The binder covers a surface of the RlpA-like double-psi beta-barrel domain-containing protein from Zoopagales where a helix lies beside a group of strands. The helix offers small and hydrophobic side chains, while the strands carry a nonpolar patch bordered by arginine and lysine.

Target sequence: MRTFVSLVTLATAAAILSLQGADAATKSLMRRGQGTYYYMNGIPTACGEMHTDDELYAAVAYEWFTASNPNQDPICKKCALVRGPKGRVKVVVNDKCPTCTRDSIDLTPAAFDRIANRGDGRIQISWTFTAC

Starting minibinder, 94 residues: NENEEEDDLDFDILDFMFEVAQEVVELLQKAGLGEIAAILVEKVQSLDEFDPEKEFEILAEIVETVKEAGNEKAAEEVEKIIEKAKKELAKMLQ

Modelled complex:
């Protein structure tokens, strides 16, 4: 009785691994992290601006700010494209989140509501910085 | 909603540029140029933000790298992908 390993099976596995390699390489263009929400509470953002919970704004990890005066940080001119379990949203980067890991975002409630149910509290996101 | 439609365009452009990079990576791998495909991915991943203009600059550098490796046919194929992608992006931005 001949043991038969199909050449088609091996070629298929190699083709799948090649395609998965290409997919994995290109899919890693998005950052993956966690999304939460916070309230502005009438307090100026790290970028020195006044915004409301109804606007589409975000706080990012401390390490993304590089200027000694955060009001002058280049990050304050950036937006982010954020995907969550319920949808997607573009937000203005404007604030520091001292408790965020590098790839986590703290969103205004209006922005969070676009991508998740508010009761979920902490969600998985994929995202990238972009020009506004 | 007007804001939602503008956000949808940004996400459509993001998805489109992702597909373009994927097409070039797959082409390079099939041509036996897997190391150049890895260079493309590394350069795009090193960008601190999504920027189609910078991605097209990287793709142009990849074309030159493929030519230097002696694969003119693959370089021409990547050039065709870039030209088609630029035209399509221009349509999306109208």

All structures and outcomes here are computed predictions, plausible but not confirmed by measurement. Substitutions are always in the binder, and each design is built from and compared with the current lead, initially the starting sequence.

## Design 1

Binder Phe11, in helix 1, rests against target Leu81, Val82, Arg83, Arg88 and Val89. What does p.Phe11Ile do?

Result: The substitution is computed to be strongly unfavorable. The binder adopts a different pose, with Ile11 touching target Arg88, Val89 and Lys90. A short, branched side chain probably cannot cover the strands as the ring does.

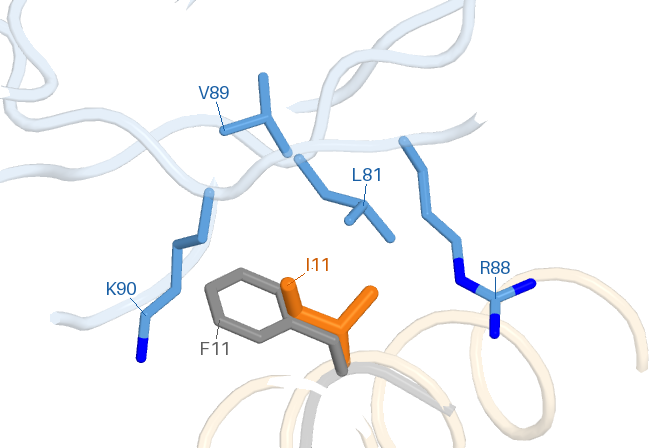
Substitution p.Phe11Ile (old side chain gray, new orange) with target Leu81, Arg88, Val89 and Lys90 (blue), the old binder overlaid on the new pose. Only one of the repeated predictions is pictured each time, with dashes for its possible hydrogen bonds; some don't hold up in repeat predictions, and the text doesn't count them.

## Design 2

Binder Asp10 touches target Leu81 and forms a salt bridge with Lys90, while binder Gln22 and Val44 meet target Thr26 and Leu29, respectively. How do p.Asp10Glu, p.Gln22Leu and p.Val44Leu fare together?

Result: This is a better predicted binder and becomes the current lead. In a shifted pose, Glu10 keeps its partners and adds a hydrogen bond to target Thr130, Leu22 has no stable partner, and Leu44 stays on target Leu29. Glutamate's longer reach may help, though no substitution is isolated.

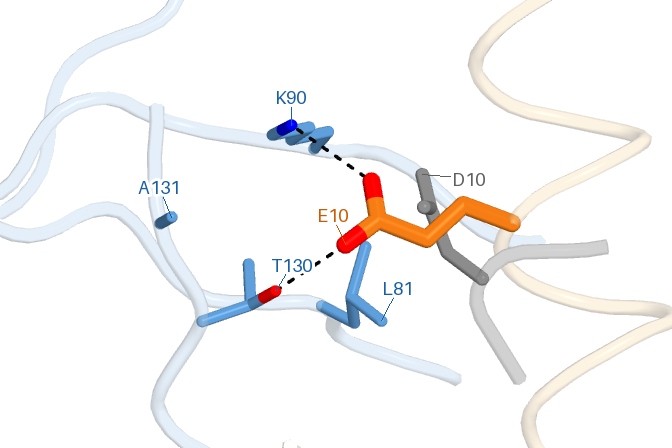
Substitution p.Asp10Glu with target Leu81, Lys90, Thr130 and Ala131.

## Design 3

Binder Lys30, in helix 1, makes no lasting target contact. What follows from reversing its charge with p.Lys30Glu?

Result: The change is computed to be neutral and is not kept. Glu30 also stays off the interface, which likely explains the tolerance, although the pose shifts and binder Gln45 gains a hydrogen bond to the backbone of target Ser28.

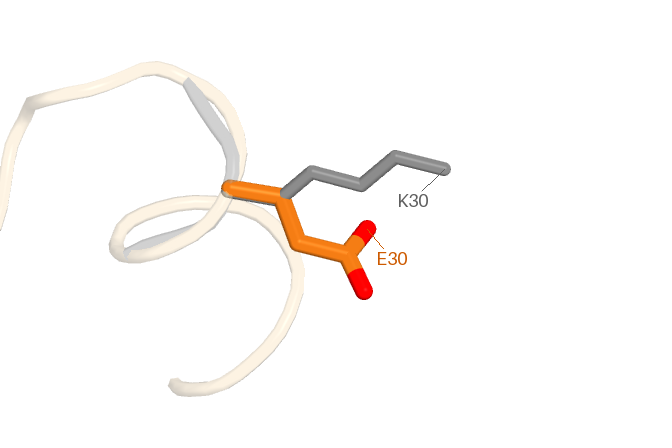
Substitution p.Lys30Glu, overlaid in the new pose, with no target residue near enough to draw.

## Design 4

Binder Asp15, in helix 1, forms a salt bridge with target Arg83. What is the effect of p.Asp15Gln?

Result: A much weaker binder is expected. The pose shifts, Gln15 meets target Ala22 and Thr26, and binder Phe11 loses touch with target Arg83. The salt bridge may normally hold that arginine beside the ring.

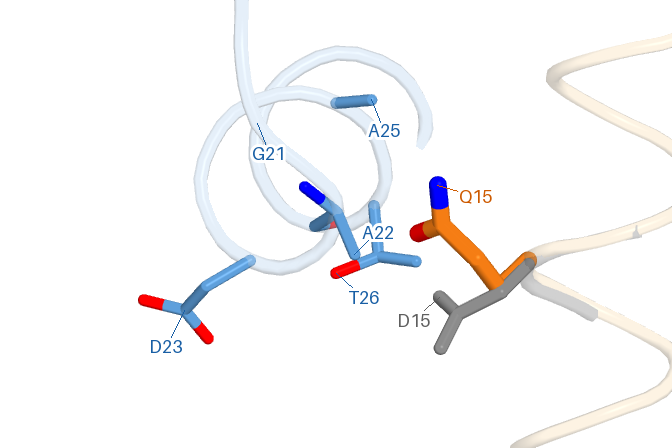
Substitution p.Asp15Gln, overlaid in the new pose, with target Ala22, Ala25 and Thr26.

## Design 5

The current lead still pairs binder Asp15 with target Arg83. How does p.Asp15Trp compare?

Result: It gives a far poorer predicted binder, which cannot be placed reliably on the target. Tryptophan and glutamine both remove the negative charge, suggesting a shared cause.

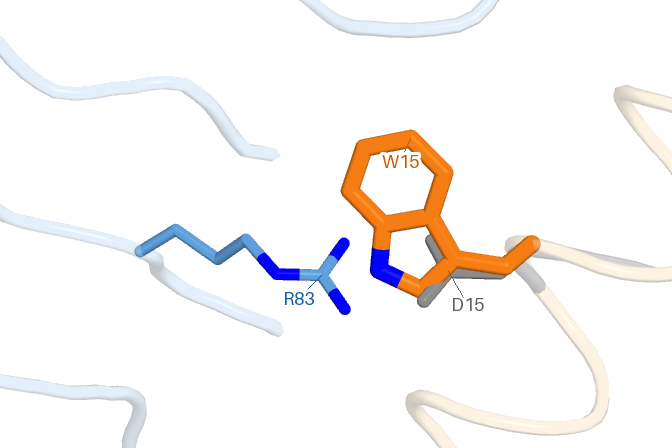
Substitution p.Asp15Trp, laid onto the earlier pose, with target Arg83.

## Design 6

Binder Phe11 covers target Leu81, Val82 and Val89, along with Arg83 and Arg88. What happens with p.Phe11Asp?

Result: This is computed to be highly unfavorable, and no dependable pose emerges. Despite the nearby arginines, the site seems to need broad nonpolar coverage, which a small carboxylate cannot supply.

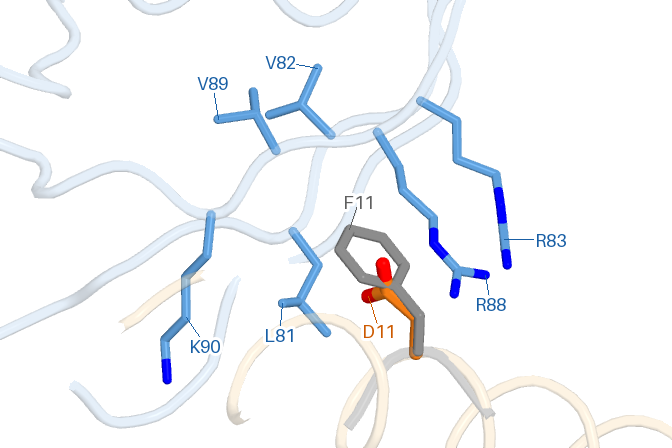
Substitution p.Phe11Asp, laid onto the earlier pose, with target Leu81 to Arg83 and Arg88 to Lys90.

## Design 7

Binder Asp8 pairs with target Arg88. In binder helix 2, Ala37 has no stable partner and Gln45 grazes target Ser28. What comes of p.Asp8Asn, p.Ala37Thr and p.Gln45Asp?

Result: The design is expected to be a weaker binder. The pose shifts, Asn8 hydrogen-bonds to target Arg88, and neither Thr37 nor Asp45 holds a contact. Trading a salt bridge for a neutral hydrogen bond is one possible cost.

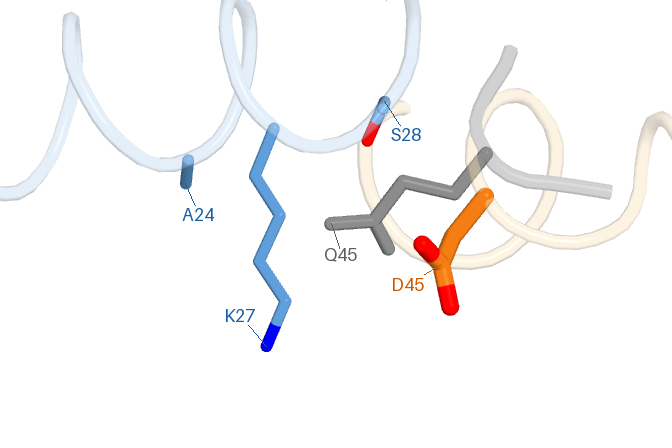
Substitution p.Gln45Asp with target Ala24, Lys27 and Ser28.

## Design 8

Binder Asp8 pairs with target Arg88, binder Phe11 covers the strand patch, and binder Val25 lacks a regular contact. What do p.Asp8Leu, p.Phe11Asp and p.Val25Leu produce?

Result: They yield a much poorer predicted binder with an uncertain pose. Since p.Phe11Asp does this alone, it could account for the loss.

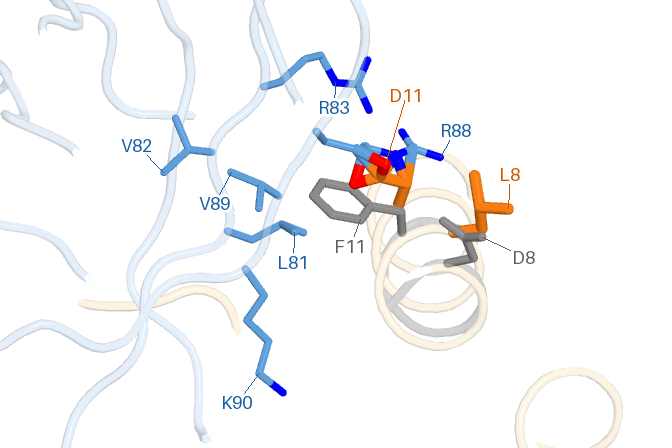
Substitutions p.Phe11Asp and p.Asp8Leu with target Leu81 to Arg83 and Arg88 to Lys90.

## Design 9

In binder helix 1, Phe11 lies on the strands, Leu14 touches target Met30, and Leu22 has no consistent partner. How do p.Phe11Tyr, p.Leu14Ile and p.Leu22Val perform?

Result: The set is computed to be very unfavorable, leaving no trustworthy pose. Burying tyrosine's hydroxyl could be costly, as could putting beta-branched residues in a helix, but these effects are not separated.

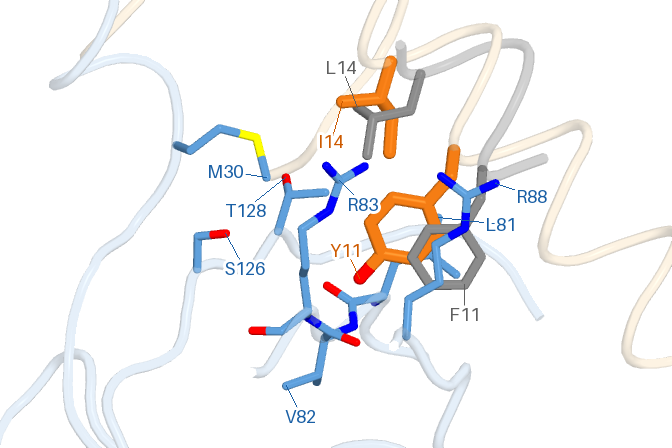
Substitutions p.Phe11Tyr and p.Leu14Ile with target Met30, Leu81, Arg83 and Thr128.

## Design 10

Binder Phe18, in helix 1, leans on Thr26 and Leu29 of the target helix. What does p.Phe18Ile change?

Result: A stronger binder is expected, and it becomes the current lead. Ile18 meets target Met30, and the pose shifts so that binder Leu22 and Val25 reach target Thr26 and Ala22, respectively. The smaller side chain may let the helices settle together.

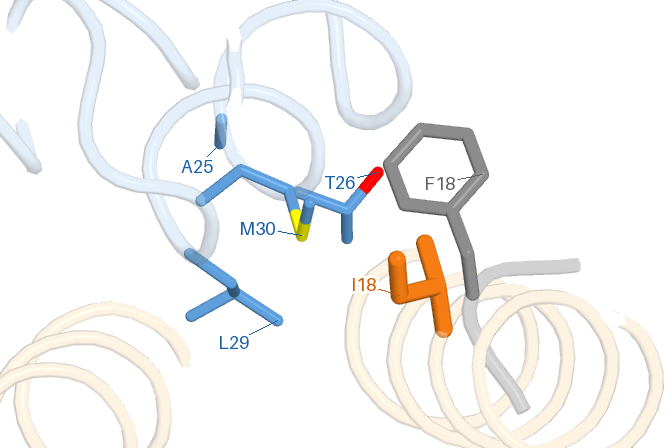
Substitution p.Phe18Ile with target Ala25, Thr26, Leu29 and Met30.

## Design 11

Binder Phe11 still spans target Leu81, Val82, Arg83, Arg88 and Val89. How does p.Phe11Met fare?

Result: This is a far poorer predicted binder. Met11 misses target Val82 and Arg83, although binder Asp15 gains a salt bridge to target Arg88. Hydrophobicity without the ring's flat shape appears insufficient.

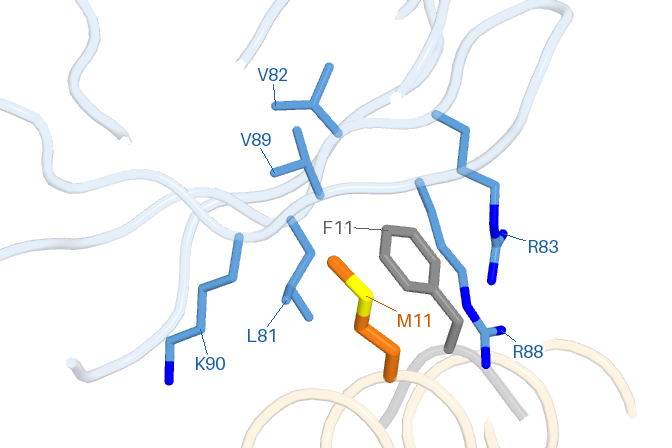
Substitution p.Phe11Met with target Leu81 to Arg83 and Arg88 to Lys90.

## Design 12

Binder Phe11 sits on the strands, binder Glu26 touches target Ala22, and binder Glu42 brushes target Val5 and Leu10. What happens with p.Phe11Leu, p.Glu26Leu and p.Glu42Asp?

Result: Together they are computed to be strongly unfavorable. Leu26 and Asp42 hold no contacts, the pose shifts, and binder Asp8 loses its salt bridge. Like methionine, Leu11 misses target Val82 and Arg83, making it a plausible cause.

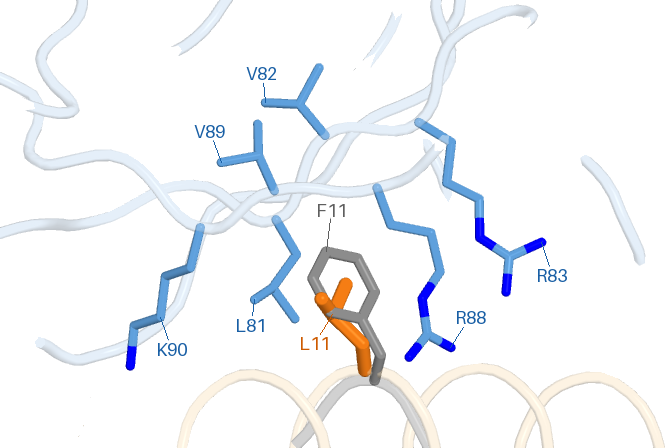
Substitution p.Phe11Leu with target Leu81 to Arg83 and Arg88 to Lys90.

## Design 13

Binder Gln45 hydrogen-bonds to target Ser28. In the following binder loop, Leu47 has no stable contact, while Glu49 pairs with target Lys78 and touches Phe129 and Thr130. What do p.Gln45Tyr, p.Leu47Ile and p.Glu49Lys do?

Result: The design is expected to be a much weaker binder. Tyr45 touches target Ser28 without the hydrogen bond, Ile47 stays unengaged, and Lys49 keeps the packing but loses the salt bridge. Repulsion from target Lys78 may contribute.

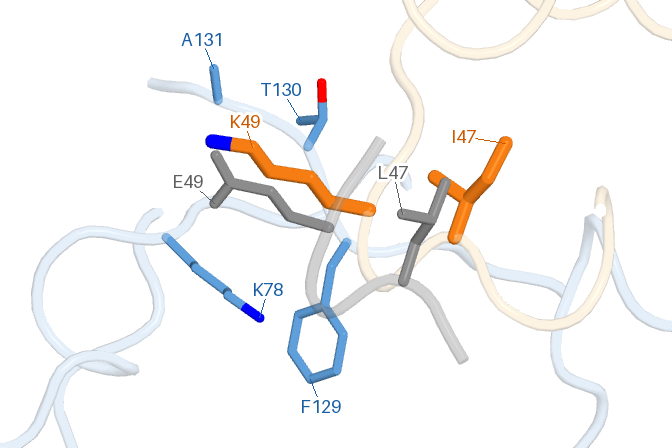
Substitutions p.Glu49Lys and p.Leu47Ile with target Lys78, Phe129, Thr130 and Ala131.

## Design 14

Binder Leu14 now nestles against target Met30, Leu81 and Thr128. What is the effect of p.Leu14Tyr?

Result: This is a comparable predicted binder, and the current lead stands. Tyr14 retains target Leu81 and Thr128, while some contacts elsewhere lapse, including binder Gln45's hydrogen bond. The contacts do not explain why these losses cost so little.

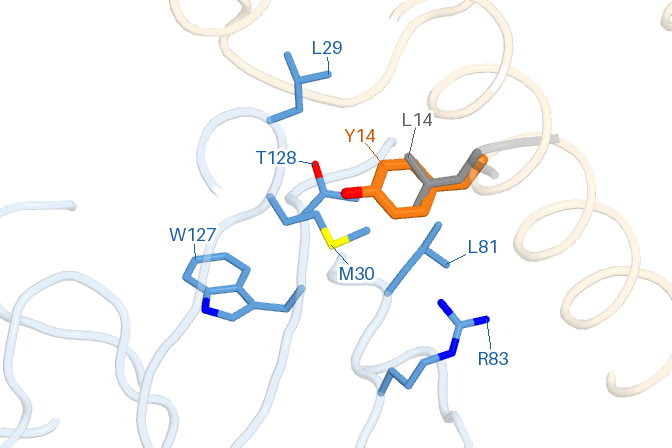
Substitution p.Leu14Tyr with target Leu29, Met30, Leu81 and Thr128.

## Design 15

Binder Glu10 engages target Leu81, Lys90 and Thr130, binder Val25 touches target Ala22, and binder Leu47 lacks a steady partner. How do p.Glu10Ala, p.Val25Ala and p.Leu47Ile compare?

Result: The combination is computed to be unfavorable. Ala10 keeps only target Leu81, binder Ala25 skims target Leu17, and Ile47 remains unengaged. The shifted pose pairs binder Asp48 with target Arg31, apparently too little to offset the lost contacts.

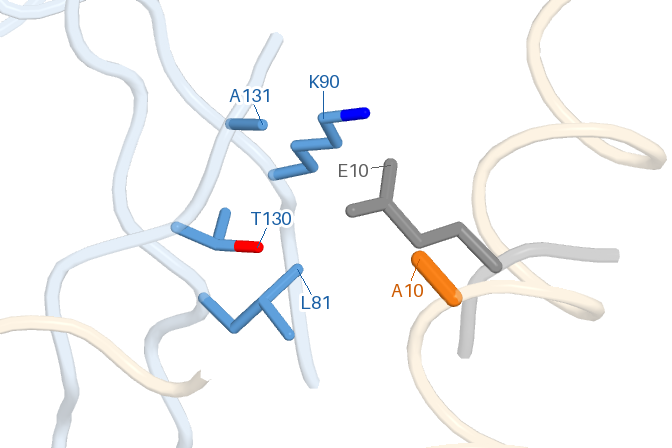
Substitution p.Glu10Ala with target Leu81, Lys90, Thr130 and Ala131.

## Design 16

Binder Glu10 pairs with target Lys90, binder Phe11 covers the adjacent patch, and binder Ile18 touches target Met30. What follows from p.Glu10Arg, p.Phe11Tyr and p.Ile18Lys?

Result: A far weaker binder is expected, and its placement is unresolved. Added positive charges probably suit this basic surface poorly, though Tyr11, shared with Design 9, may also be responsible.

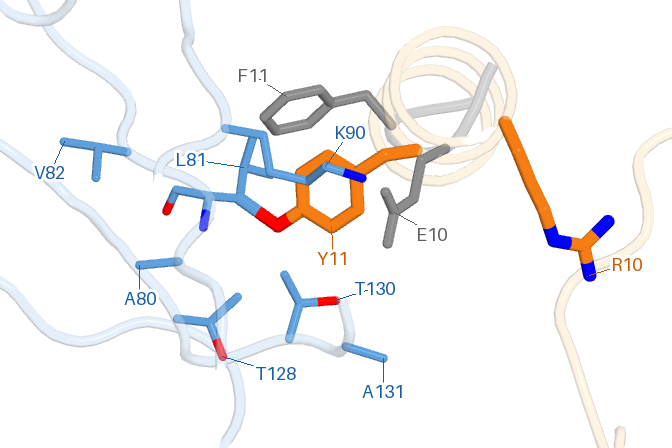
Substitutions p.Phe11Tyr and p.Glu10Arg with target Leu81, Val82, Lys90 and Thr130.

## Design 17

Binder Glu4 forms a salt bridge with target Arg114, while binder Ile18 and Glu26 touch target Met30 and Ala22, respectively. What comes of p.Glu4Asp, p.Ile18Leu and p.Glu26Asp?

Result: The set is computed to be roughly neutral and is not kept. Asp4 preserves the bridge, Leu18 touches target Thr26, Leu29 and Met30, and Asp26 disengages. Conserving charge and aliphatic character likely explains the tolerance.

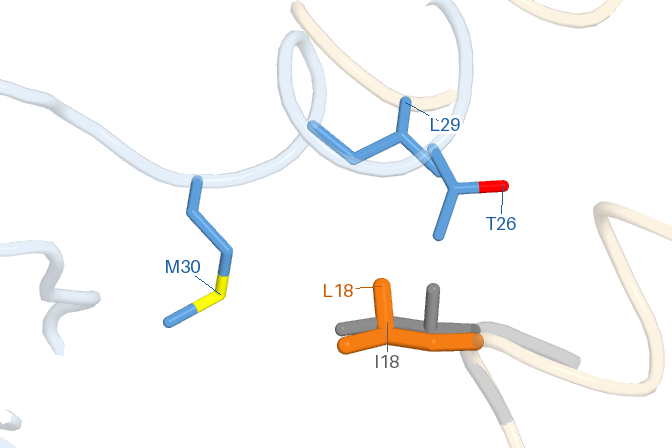
Substitution p.Ile18Leu with target Thr26, Leu29 and Met30.

## Design 18

Binder Phe11 contacts target Leu81, Val82, Arg83, Arg88 and Val89. How does p.Phe11Trp perform?

Result: It is a poorer predicted binder, though the drop is smaller than for other replacements here. Trp11 gains target Met30 and loses Val89, and binder Glu4 and Asp7 lose contacts with target Arg114 and Lys90. The larger ring probably preserves much of the coverage while disturbing its surroundings.

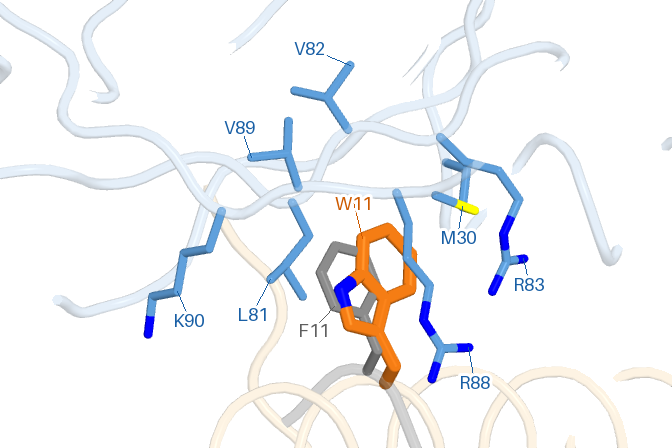
Substitution p.Phe11Trp with target Met30, Leu81 to Arg83 and Arg88 to Lys90.

## Design 19

Binder Ala21, in helix 1, only grazes target Thr26 and Leu29. What does p.Ala21Val do?

Result: The substitution is computed to be favorable and is kept. Val21 rests on target Ala25, binder Ile18 gains target Ala25 and Leu29, and binder Leu14 also reaches Leu29, while some other contacts lapse. The added bulk plausibly fills a gap between the helices.

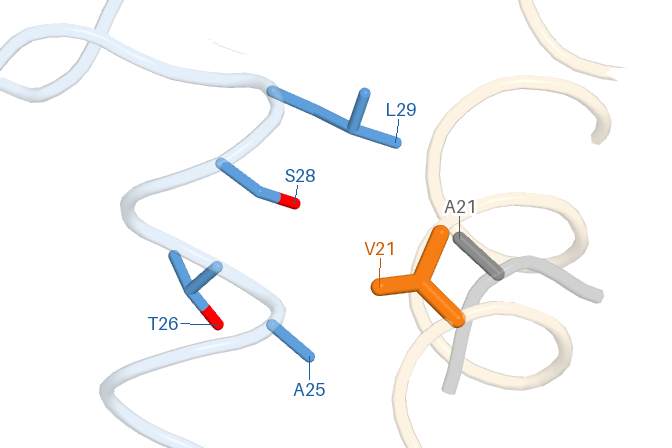
Substitution p.Ala21Val with target Ala25, Thr26, Ser28 and Leu29.

## What the target wants

Design 19 is the best overall and a far better predicted binder than the start, with a confidently modelled interface. It carries p.Asp10Glu, p.Phe18Ile, p.Ala21Val, p.Gln22Leu and p.Val44Leu.

Final sequence: NENEEEDDLEFDILDFMIEVVLEVVELLQKAGLGEIAAILVEKLQSLDEFDPEKEFEILAEIVETVKEAGNEKAAEEVEKIIEKAKKELAKMLQ

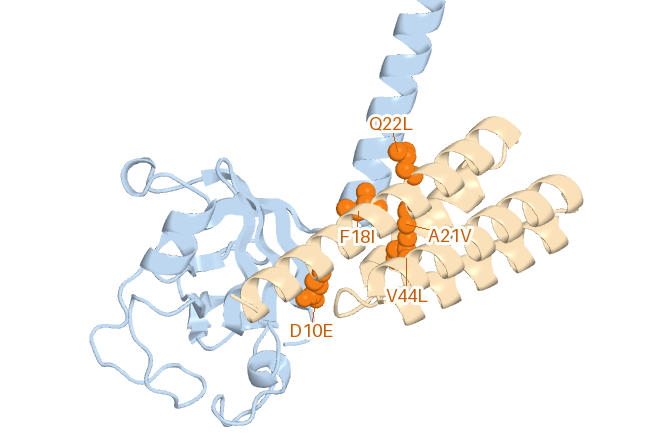
The final complex, with the target pale blue, the binder pale orange and side chains that differ from the start as orange spheres.

The predictions favor phenylalanine at binder position 11, covering the target strands, with acidic residues around it. Binder Glu4, Asp8, Glu10, Asp15 and Glu49 pair with target Arg114, Arg88, Lys90, Arg83 and Lys78, respectively, although only Asp15 is tested alone. Binder Phe50 adds a backbone hydrogen bond to target Phe129.

Against target Ala25, Leu29 and Met30, the predictions favor medium-sized aliphatic side chains: isoleucine or perhaps leucine at binder position 18, and valine at 21. Binder Leu14, Leu22 and Leu44 extend this nonpolar face, and position 14 also tolerates tyrosine.

The predictions argue against replacing binder Phe11, even with another hydrophobic residue, and against removing the charge of Asp15. Less directly, from combined substitutions, they discourage neutralizing or reversing the acids at binder positions 8, 10 and 49.